Designing an antibody against a DUF2442 domain-containing protein

This site on a DUF2442 domain-containing protein from Alphaproteobacteria poses a problem of mixed chemistry. Arginines and acidic residues lie beside aromatic and aliphatic side chains, so a binder must cover greasy surface while accommodating charges of both signs. All structures and binding effects here are model predictions, and none is an experimental finding.

The target sequence: MHPDVITVDVLEGYALLLTFANGEKRIFSVEPYLDRGIFRELRDPAYFRSVRAISGFVSWPHEQDFSPDTLYLKSVPATLPKALP

The starting antibody Fv: VH: EVQLQESGPGLVKPSETLSLTCTVSGDLISIFPLNWIRQPPGRALEWMGYIMYSGITDYSLSLRSRITISRDTSKNQYSLRLSSVTAADTAMYYCALVINGRRIKDYWGQGTTVTVSS VL: DIVLTQSPSSLSASVGDRVTITCRASESLSFMGLNYLHWFQQKPGKAPKLLIYLASKLQSGVPSRFSGSGSGTDFTLTISSLQPEDFATYYCQQDESVPLTFGQGTKLEIK

Computed backbone of the complex, before any changes:
Amino acid sequence: MHPDVITVDVLEGYALLLTFANGEKRIFSVEPYLDRGIFRELRDPAYFRSVRAISGFVSWPHEQDFSPDTLYLKSVPATLPKALP
Amino acid sequence: EVQLQESGPGLVKPSETLSLTCTVSGDLISIFPLNWIRQPPGRALEWMGYIMYSGITDYSLSLRSRITISRDTSKNQYSLRLSSVTAADTAMYYCALVINGRRIKDYWGQGTTVTVSS
Amino acid sequence: DIVLTQSPSSLSASVGDRVTITCRASESLSFMGLNYLHWFQQKPGKAPKLLIYLASKLQSGVPSRFSGSGSGTDFTLTISSLQPEDFATYYCQQDESVPLTFGQGTKLEIK
């Protein structure tokens, strides 16, 4: 069980900045999904920006959904550069 | 409620450009893709392409070199242009707002017949 | 292009019969838990009408005698008790990937 998504912010290049309930921030790319099924609609920039975090999922108005497990497992840390010492 | 109506010349000469218009009326200026679909007499339905509200298009590979789909945002109108037509392009032409995954859309125009003949 | 092959190409049946039409896809239509296969009915001179979406979901206003099943590459449309108004041509259609494609159609004639 991975933590729920609390907030989502839109980044350039069809990427999402996710804040998880455990405090982690991660970047999730939507690009691998954009040519398949209902996810093709996300290519519209205005529609892409309508994303919301709902009940721990990321969702768009026409029910393109990503679960917190998918979002966590397929994202990368959005951490600031680590201080050396 | 959404209504779609195709219009344009019913007869086009070989080698010329087929040009059709789809007029959309009703509650929803669609945020779904507007599709052009044709059906030659007695034959199966053929998807030609679509255009999104933003202007993004996808076309069938067999038509890609000859097809342009465009939108006039000021008029809620969509255009189909198919260049260099032959008798093989004779068909009933439909515009349609068709299924988008979990959201159900099934709006079709009544269709317009285009005959390619000298 | 994903090719959809329907079987049979045509059939005749009597009112009250159970009718089954199949659609086989050249590639899987399954993506993220959904099967992107839809069924349409078309009567002569009219635009197609959606019956079943996402393989198995019944469109509003469509009689419950219509049902769909299947996943991946193999799909079935069933009419449980054929009615006179079901005389039509039936198409499967996929929107998993571009280009969107239709099956070649199945013409249903009522004896």

Binder residues carry H: for the heavy chain or L: for the light chain, numbered sequentially along each, while target residues have no prefix. Each mutant is made from and compared with the working design, the best so far.

What does H:Ile31→Arg + L:Leu100→Phe do? H:Ile31, in CDR-H1, packs against His62, and L:Leu100, in CDR-L3, only grazes Arg40. The mutant ranks better and becomes the working design. H:Arg31 finds no steady partner, but L:Phe100 packs on Arg40, plausibly because a flat ring suits arginine's broad side chain. Elsewhere, L:Leu34 gains Ile38, L:Val98 loses Arg40, and H:Arg102 moves its salt bridge from Asp65 to Glu63.

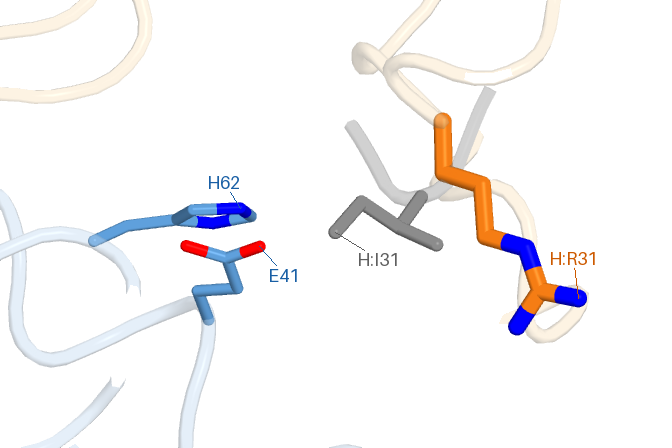
H:Ile31→Arg near Glu41 and His62, with the old side chain gray, the new one orange and target residues blue. Each close-up shows one of several predicted models, with close polar atoms joined by dashes; some don't hold up in repeat predictions, and the text doesn't count them.

How does H:Met52→Asp + H:Gly101→Met + L:Phe31→Gln fare? H:Met52 rests on Glu41, H:Gly101 brushes Ile38, and L:Phe31 lies against Tyr33, Arg36 and Phe39. Computed binding goes down sharply, and no reliable pose emerges. Losing the ring from an aromatic patch and placing an acid near Glu41 are both possible causes.

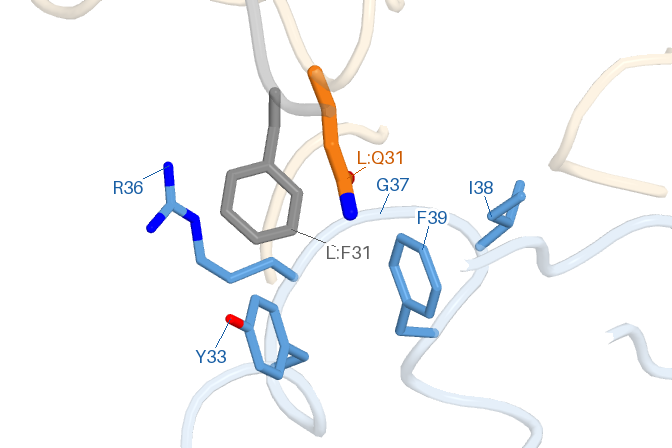
L:Phe31→Gln laid onto the earlier pose, with Tyr33, Arg36, Gly37, Ile38 and Phe39.

What about H:Arg103→Asn + L:Tyr36→Leu + L:Glu96→Trp? H:Arg103 hydrogen-bonds to His62, and L:Tyr36 covers Gly37 and Ile38 while bonding to the Ile38 backbone. L:Glu96 pairs with Arg36 and makes backbone hydrogen bonds to Gly37 and Arg40. This mutant ranks far lower, with no dependable placement. Leucine cannot supply tyrosine's hydrogen bond, which may be part of the cost.

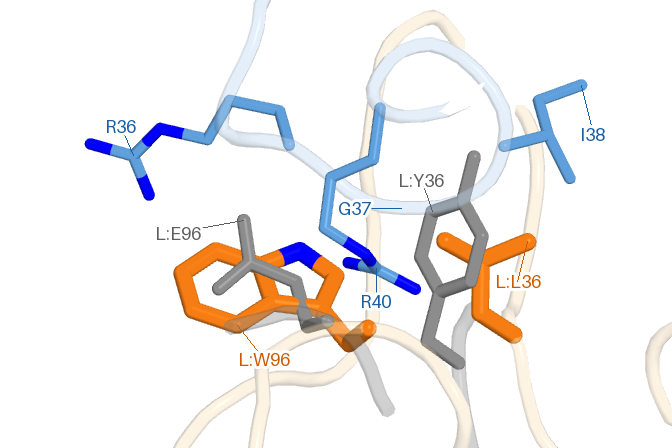
L:Glu96→Trp + L:Tyr36→Leu with Arg36, Gly37, Ile38 and Arg40.

Where does H:Asp58→Arg + H:Arg103→Tyr + L:Leu34→Phe lead? The original residues form a salt bridge with Arg43, bond to His62 and pack on Ile38, respectively. The change is predicted to destabilize the complex severely and leaves its geometry uncertain. Turning the partner of Arg43 positive probably replaces attraction with repulsion.

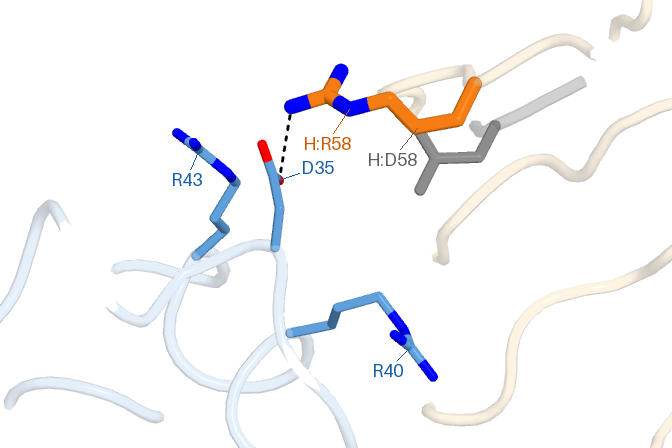
H:Asp58→Arg with Asp35, Arg40 and Arg43.

How does H:Met52→Tyr + H:Ile56→Ser + L:Tyr36→Trp compare? H:Met52 and H:Ile56, in CDR-H2, lean on Glu41 and Arg43, while L:Tyr36 holds Gly37 and Ile38. It ranks much worse and cannot be placed with confidence. Serine offers Arg43 less surface, and the two larger rings may fit poorly.

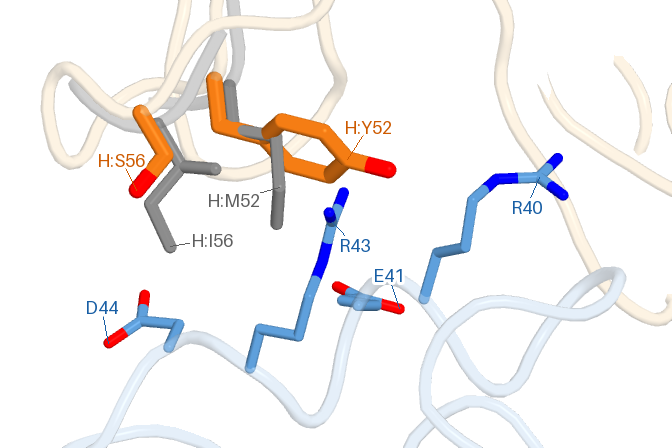
H:Met52→Tyr + H:Ile56→Ser laid onto the earlier pose, with Arg40, Glu41, Arg43 and Asp44.

What follows from H:Ser54→Gln + H:Asp58→Glu + L:Ser97→Gln? H:Ser54 touches Asp44, H:Asp58 pairs with Arg43, and L:Ser97 skims Asp35 and Arg40. Computed binding falls steeply. The Asp44 contact and the salt bridge survive, and L:Gln97 remains peripheral, but H:Tyr50 loses its hydrogen bond to Arg43 and H:Met52 leaves Glu41. The longer side chains may disturb the arrangement around Arg43 even with the charge preserved.

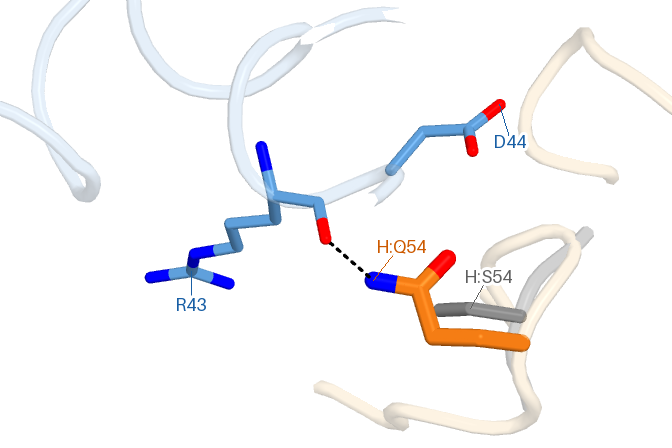
H:Ser54→Gln with Arg43 and Asp44, the old binder laid onto the new pose.

What is the effect of H:Ser54→Thr + H:Asp58→Gly + L:Leu34→Arg? These positions meet Asp44, Arg43 and Ile38, respectively. The mutant ranks far lower and lacks a trustworthy pose. Glycine removes the acid facing Arg43, a likely cost, though the edits cannot be judged separately.

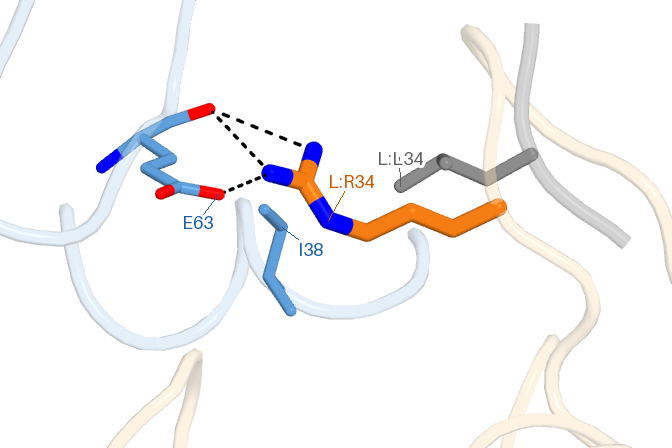
L:Leu34→Arg with Ile38 and Glu63.

And H:Tyr50→Arg + L:Tyr36→Phe + L:Phe100→Ile? The tyrosines hydrogen-bond to Arg43 and the Ile38 backbone, respectively, and L:Phe100 sits on Arg40. Computed binding goes down heavily, and the pose is unresolved. Both hydroxyls and the ring on Arg40 disappear while a positive charge arrives near Arg43, and any of these could contribute.

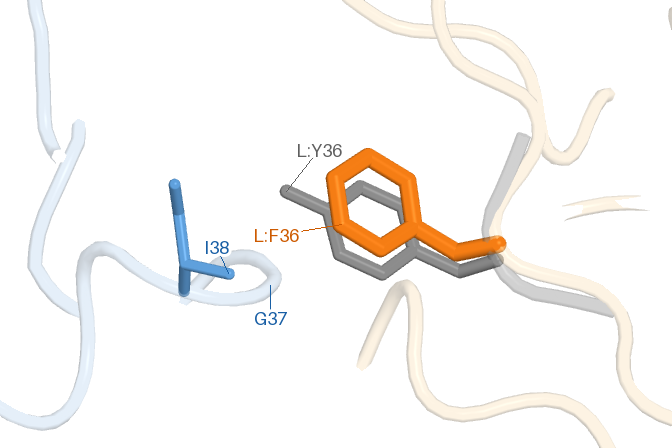
L:Tyr36→Phe laid onto the earlier pose, with Gly37 and Ile38.

How does the complex respond to H:Tyr50→Ala + H:Asp58→Arg? Both original residues engage Arg43, by a hydrogen bond and a salt bridge. The pair is predicted to destabilize it greatly. H:Ala50 has no lasting contact, H:Arg58 puts a like charge close to Arg43, and L:Leu34 slips off Ile38. Exchanging two attractions for a repulsion is the likely explanation.

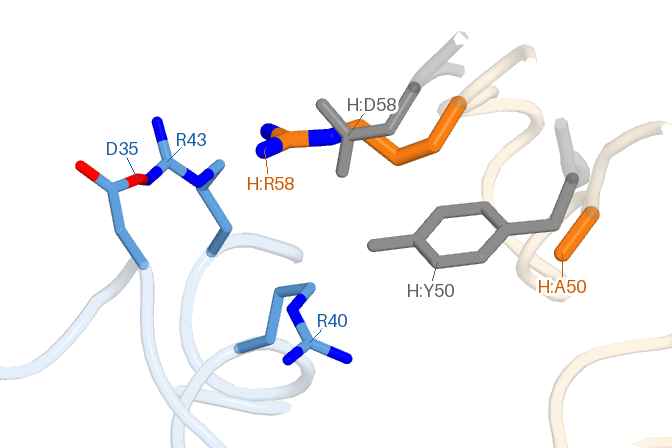
H:Asp58→Arg + H:Tyr50→Ala with Asp35, Arg40 and Arg43.

What comes of H:Asp58→Arg + H:Asn100→Arg + L:Met32→Leu? H:Asp58 pairs with Arg43, H:Asn100 bonds to Glu41, and L:Met32 packs on Phe39 and Phe66. The mutant ranks far worse, without a credible binding mode. The recurring charge reversal is the main suspect, so little can be learned about its companions.

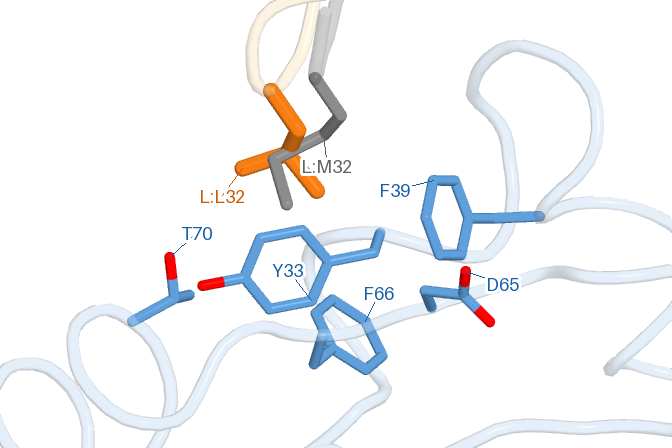
L:Met32→Leu with Tyr33, Phe39, Asp65, Phe66 and Thr70.

What happens with H:Arg31→Tyr + L:Leu34→Arg + L:Glu96→Leu? H:Arg31 has no steady contact, L:Leu34 touches Ile38, and L:Glu96 packs and pairs with Arg36. Computed binding goes up, and all three edits enter the working design. H:Tyr31 packs on His62, while L:Arg34 keeps Ile38 and adds a salt bridge to Glu63. L:Leu96 gives up the charge pair but retains the packing and both backbone bonds. The gains apparently also outweigh H:Asn100 releasing Glu41 and H:Arg103 releasing His62. In hindsight, the earlier mutant carrying L:Arg34 probably suffered from its other edits.

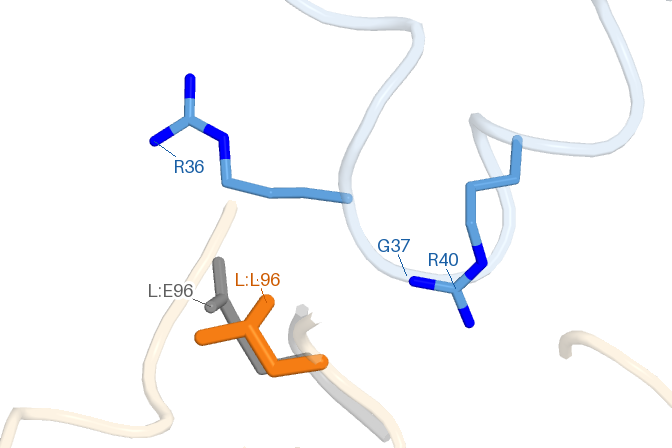
L:Glu96→Leu with Arg36, Gly37 and Arg40.

How does L:Leu96→Phe + L:Phe100→Trp turn out? These CDR-L3 residues lie against Arg36 and Arg40, respectively. The mutant ranks much lower, and the model settles on no convincing pose. Enlarging both may crowd the loop where its backbone meets the target.

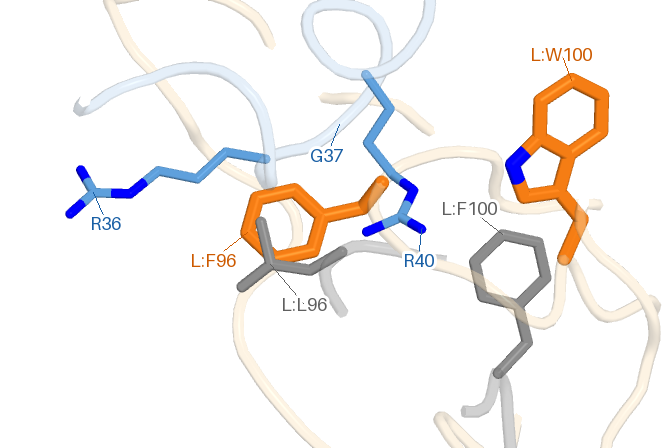
L:Leu96→Phe + L:Phe100→Trp with Arg36, Gly37 and Arg40.

What does H:Thr57→Ile + L:Met32→Phe + L:Asp95→Asn bring? H:Thr57 makes no steady contact, L:Met32 nestles against Tyr33, Phe39 and Phe66, and the L:Asp95 backbone bonds to Arg40. It ranks worse. L:Phe32 keeps those partners and adds Thr70, the backbone bond persists, and H:Ile57 stays uninvolved, so the contacts do not explain the decline.

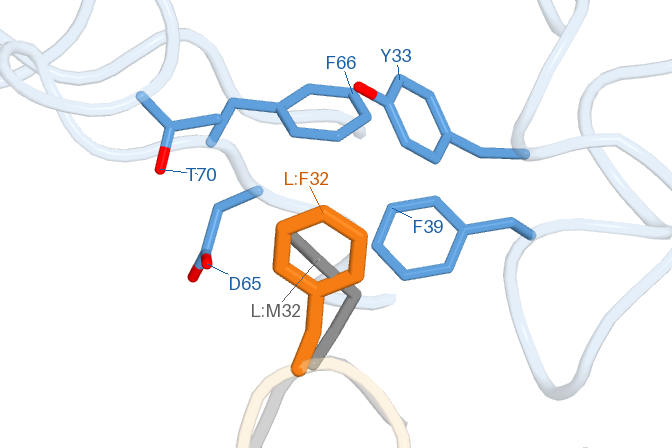
L:Met32→Phe with Tyr33, Phe39, Asp65, Phe66 and Thr70.

Where does H:Tyr31→Thr + H:Ser54→Asn + L:Leu96→Gln land? The old side chains pack on His62, Asp44 and Arg36, respectively. Computed binding goes down. H:Thr31 and H:Asn54 make only glancing contacts, and L:Gln96 keeps the backbone bonds but leaves Arg36. The lost packing probably matters, although H:Arg103 regains His62 and L:Tyr36 picks up packing on Ile38.

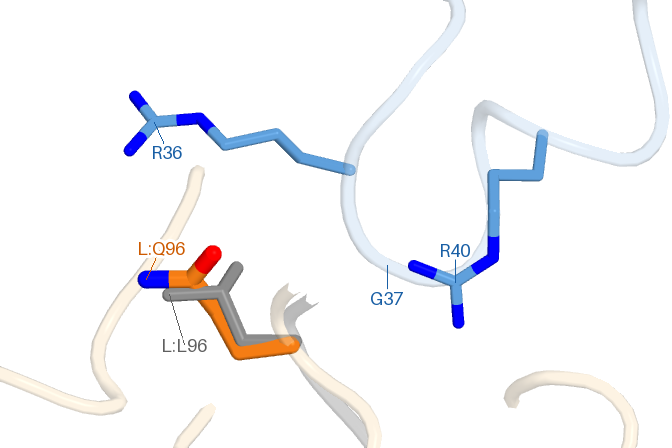
L:Leu96→Gln with Arg36, Gly37 and Arg40.

What if the same positions, facing His62, Asp44 and Arg36, take H:Tyr31→Asp + H:Ser54→Arg + L:Leu96→Trp? This mutant ranks far lower. H:Asp31 loses contact, although H:Arg54 gains a salt bridge to Asp44 and L:Trp96 covers Arg36 and Gly37. Meanwhile L:Phe31 trades Arg36 for Phe66, and L:Met32 leaves Tyr33 and Phe39 and picks up Thr70. The bulky tryptophan may displace CDR-L1 from its aromatic patch.

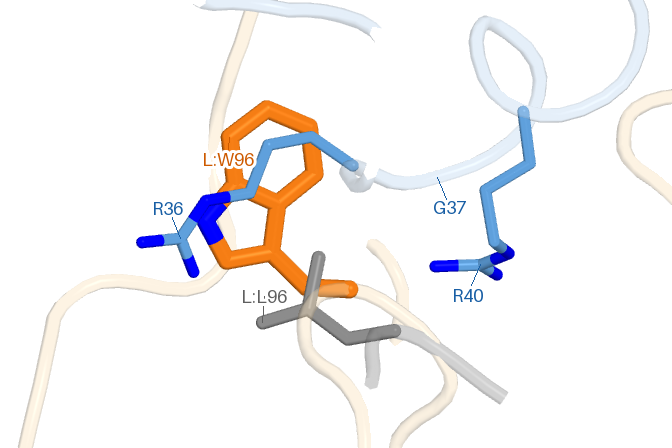
L:Leu96→Trp with Arg36, Gly37 and Arg40.

What results from H:Pro33→Glu + H:Met52→Gln + L:Ser97→Glu? H:Pro33 has no steady partner, H:Met52 rests on Glu41, and L:Ser97 grazes Arg36 and Arg40. The edits are predicted to stabilize the complex and are kept. H:Glu33 forms a salt bridge with Arg40, H:Gln52 bonds to its backbone, and L:Glu97 stays at the fringe. H:Phe32 now packs on Arg40 and Glu41, while H:Tyr31 leaves His62. Fuller engagement of Arg40 is the likely benefit, though no edit is tested alone.

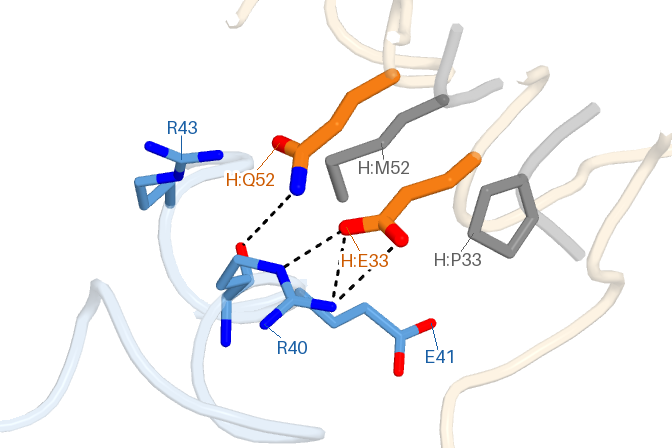
H:Met52→Gln + H:Pro33→Glu with Arg40, Glu41 and Arg43.

This mutant is the best overall, ranking far higher than the start, with a confidently predicted interface. It carries H:Tyr31, H:Glu33, H:Gln52, L:Arg34, L:Leu96, L:Glu97 and L:Phe100.

The final sequence: VH: EVQLQESGPGLVKPSETLSLTCTVSGDLISYFELNWIRQPPGRALEWMGYIQYSGITDYSLSLRSRITISRDTSKNQYSLRLSSVTAADTAMYYCALVINGRRIKDYWGQGTTVTVSS VL: DIVLTQSPSSLSASVGDRVTITCRASESLSFMGRNYLHWFQQKPGKAPKLLIYLASKLQSGVPSRFSGSGSGTDFTLTISSLQPEDFATYYCQQDLEVPFTFGQGTKLEIK

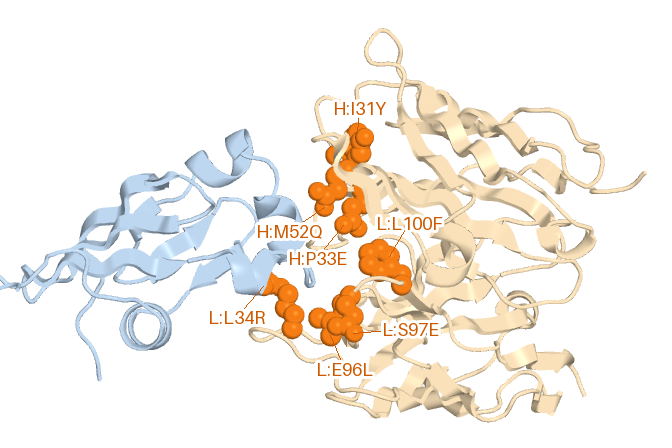
The final complex, with the target pale blue, the binder pale orange and side chains that differ from the start as orange spheres.

The predictions favor a binder that surrounds Arg40 and Arg43 with acids and rings. Arg40 takes a salt bridge from H:Glu33, packing from H:Phe32, H:Tyr50 and L:Phe100, and hydrogen bonds from H:Gln52 and the CDR-L3 backbone. Arg43 is served by the short acid H:Asp58, with H:Tyr50 and H:Ile56 alongside. Glu63 suits positive partners, here L:Arg34 and H:Arg102. The patch of Tyr33, Phe39 and Phe66 suits the hydrophobic L:Phe31 and L:Met32, the Ile38 backbone a donor such as L:Tyr36, and Arg36 the modest bulk of L:Leu96.

Since edits always come in groups, the cautions are inferences. The predictions argue against positive charge beside Arg43, large aromatics in place of L:Leu96, and replacing H:Asp58, H:Tyr50 or L:Tyr36. They also favor leaving H:Ser54 small, as every mutant that enlarges it ranks lower, even one that gains a salt bridge.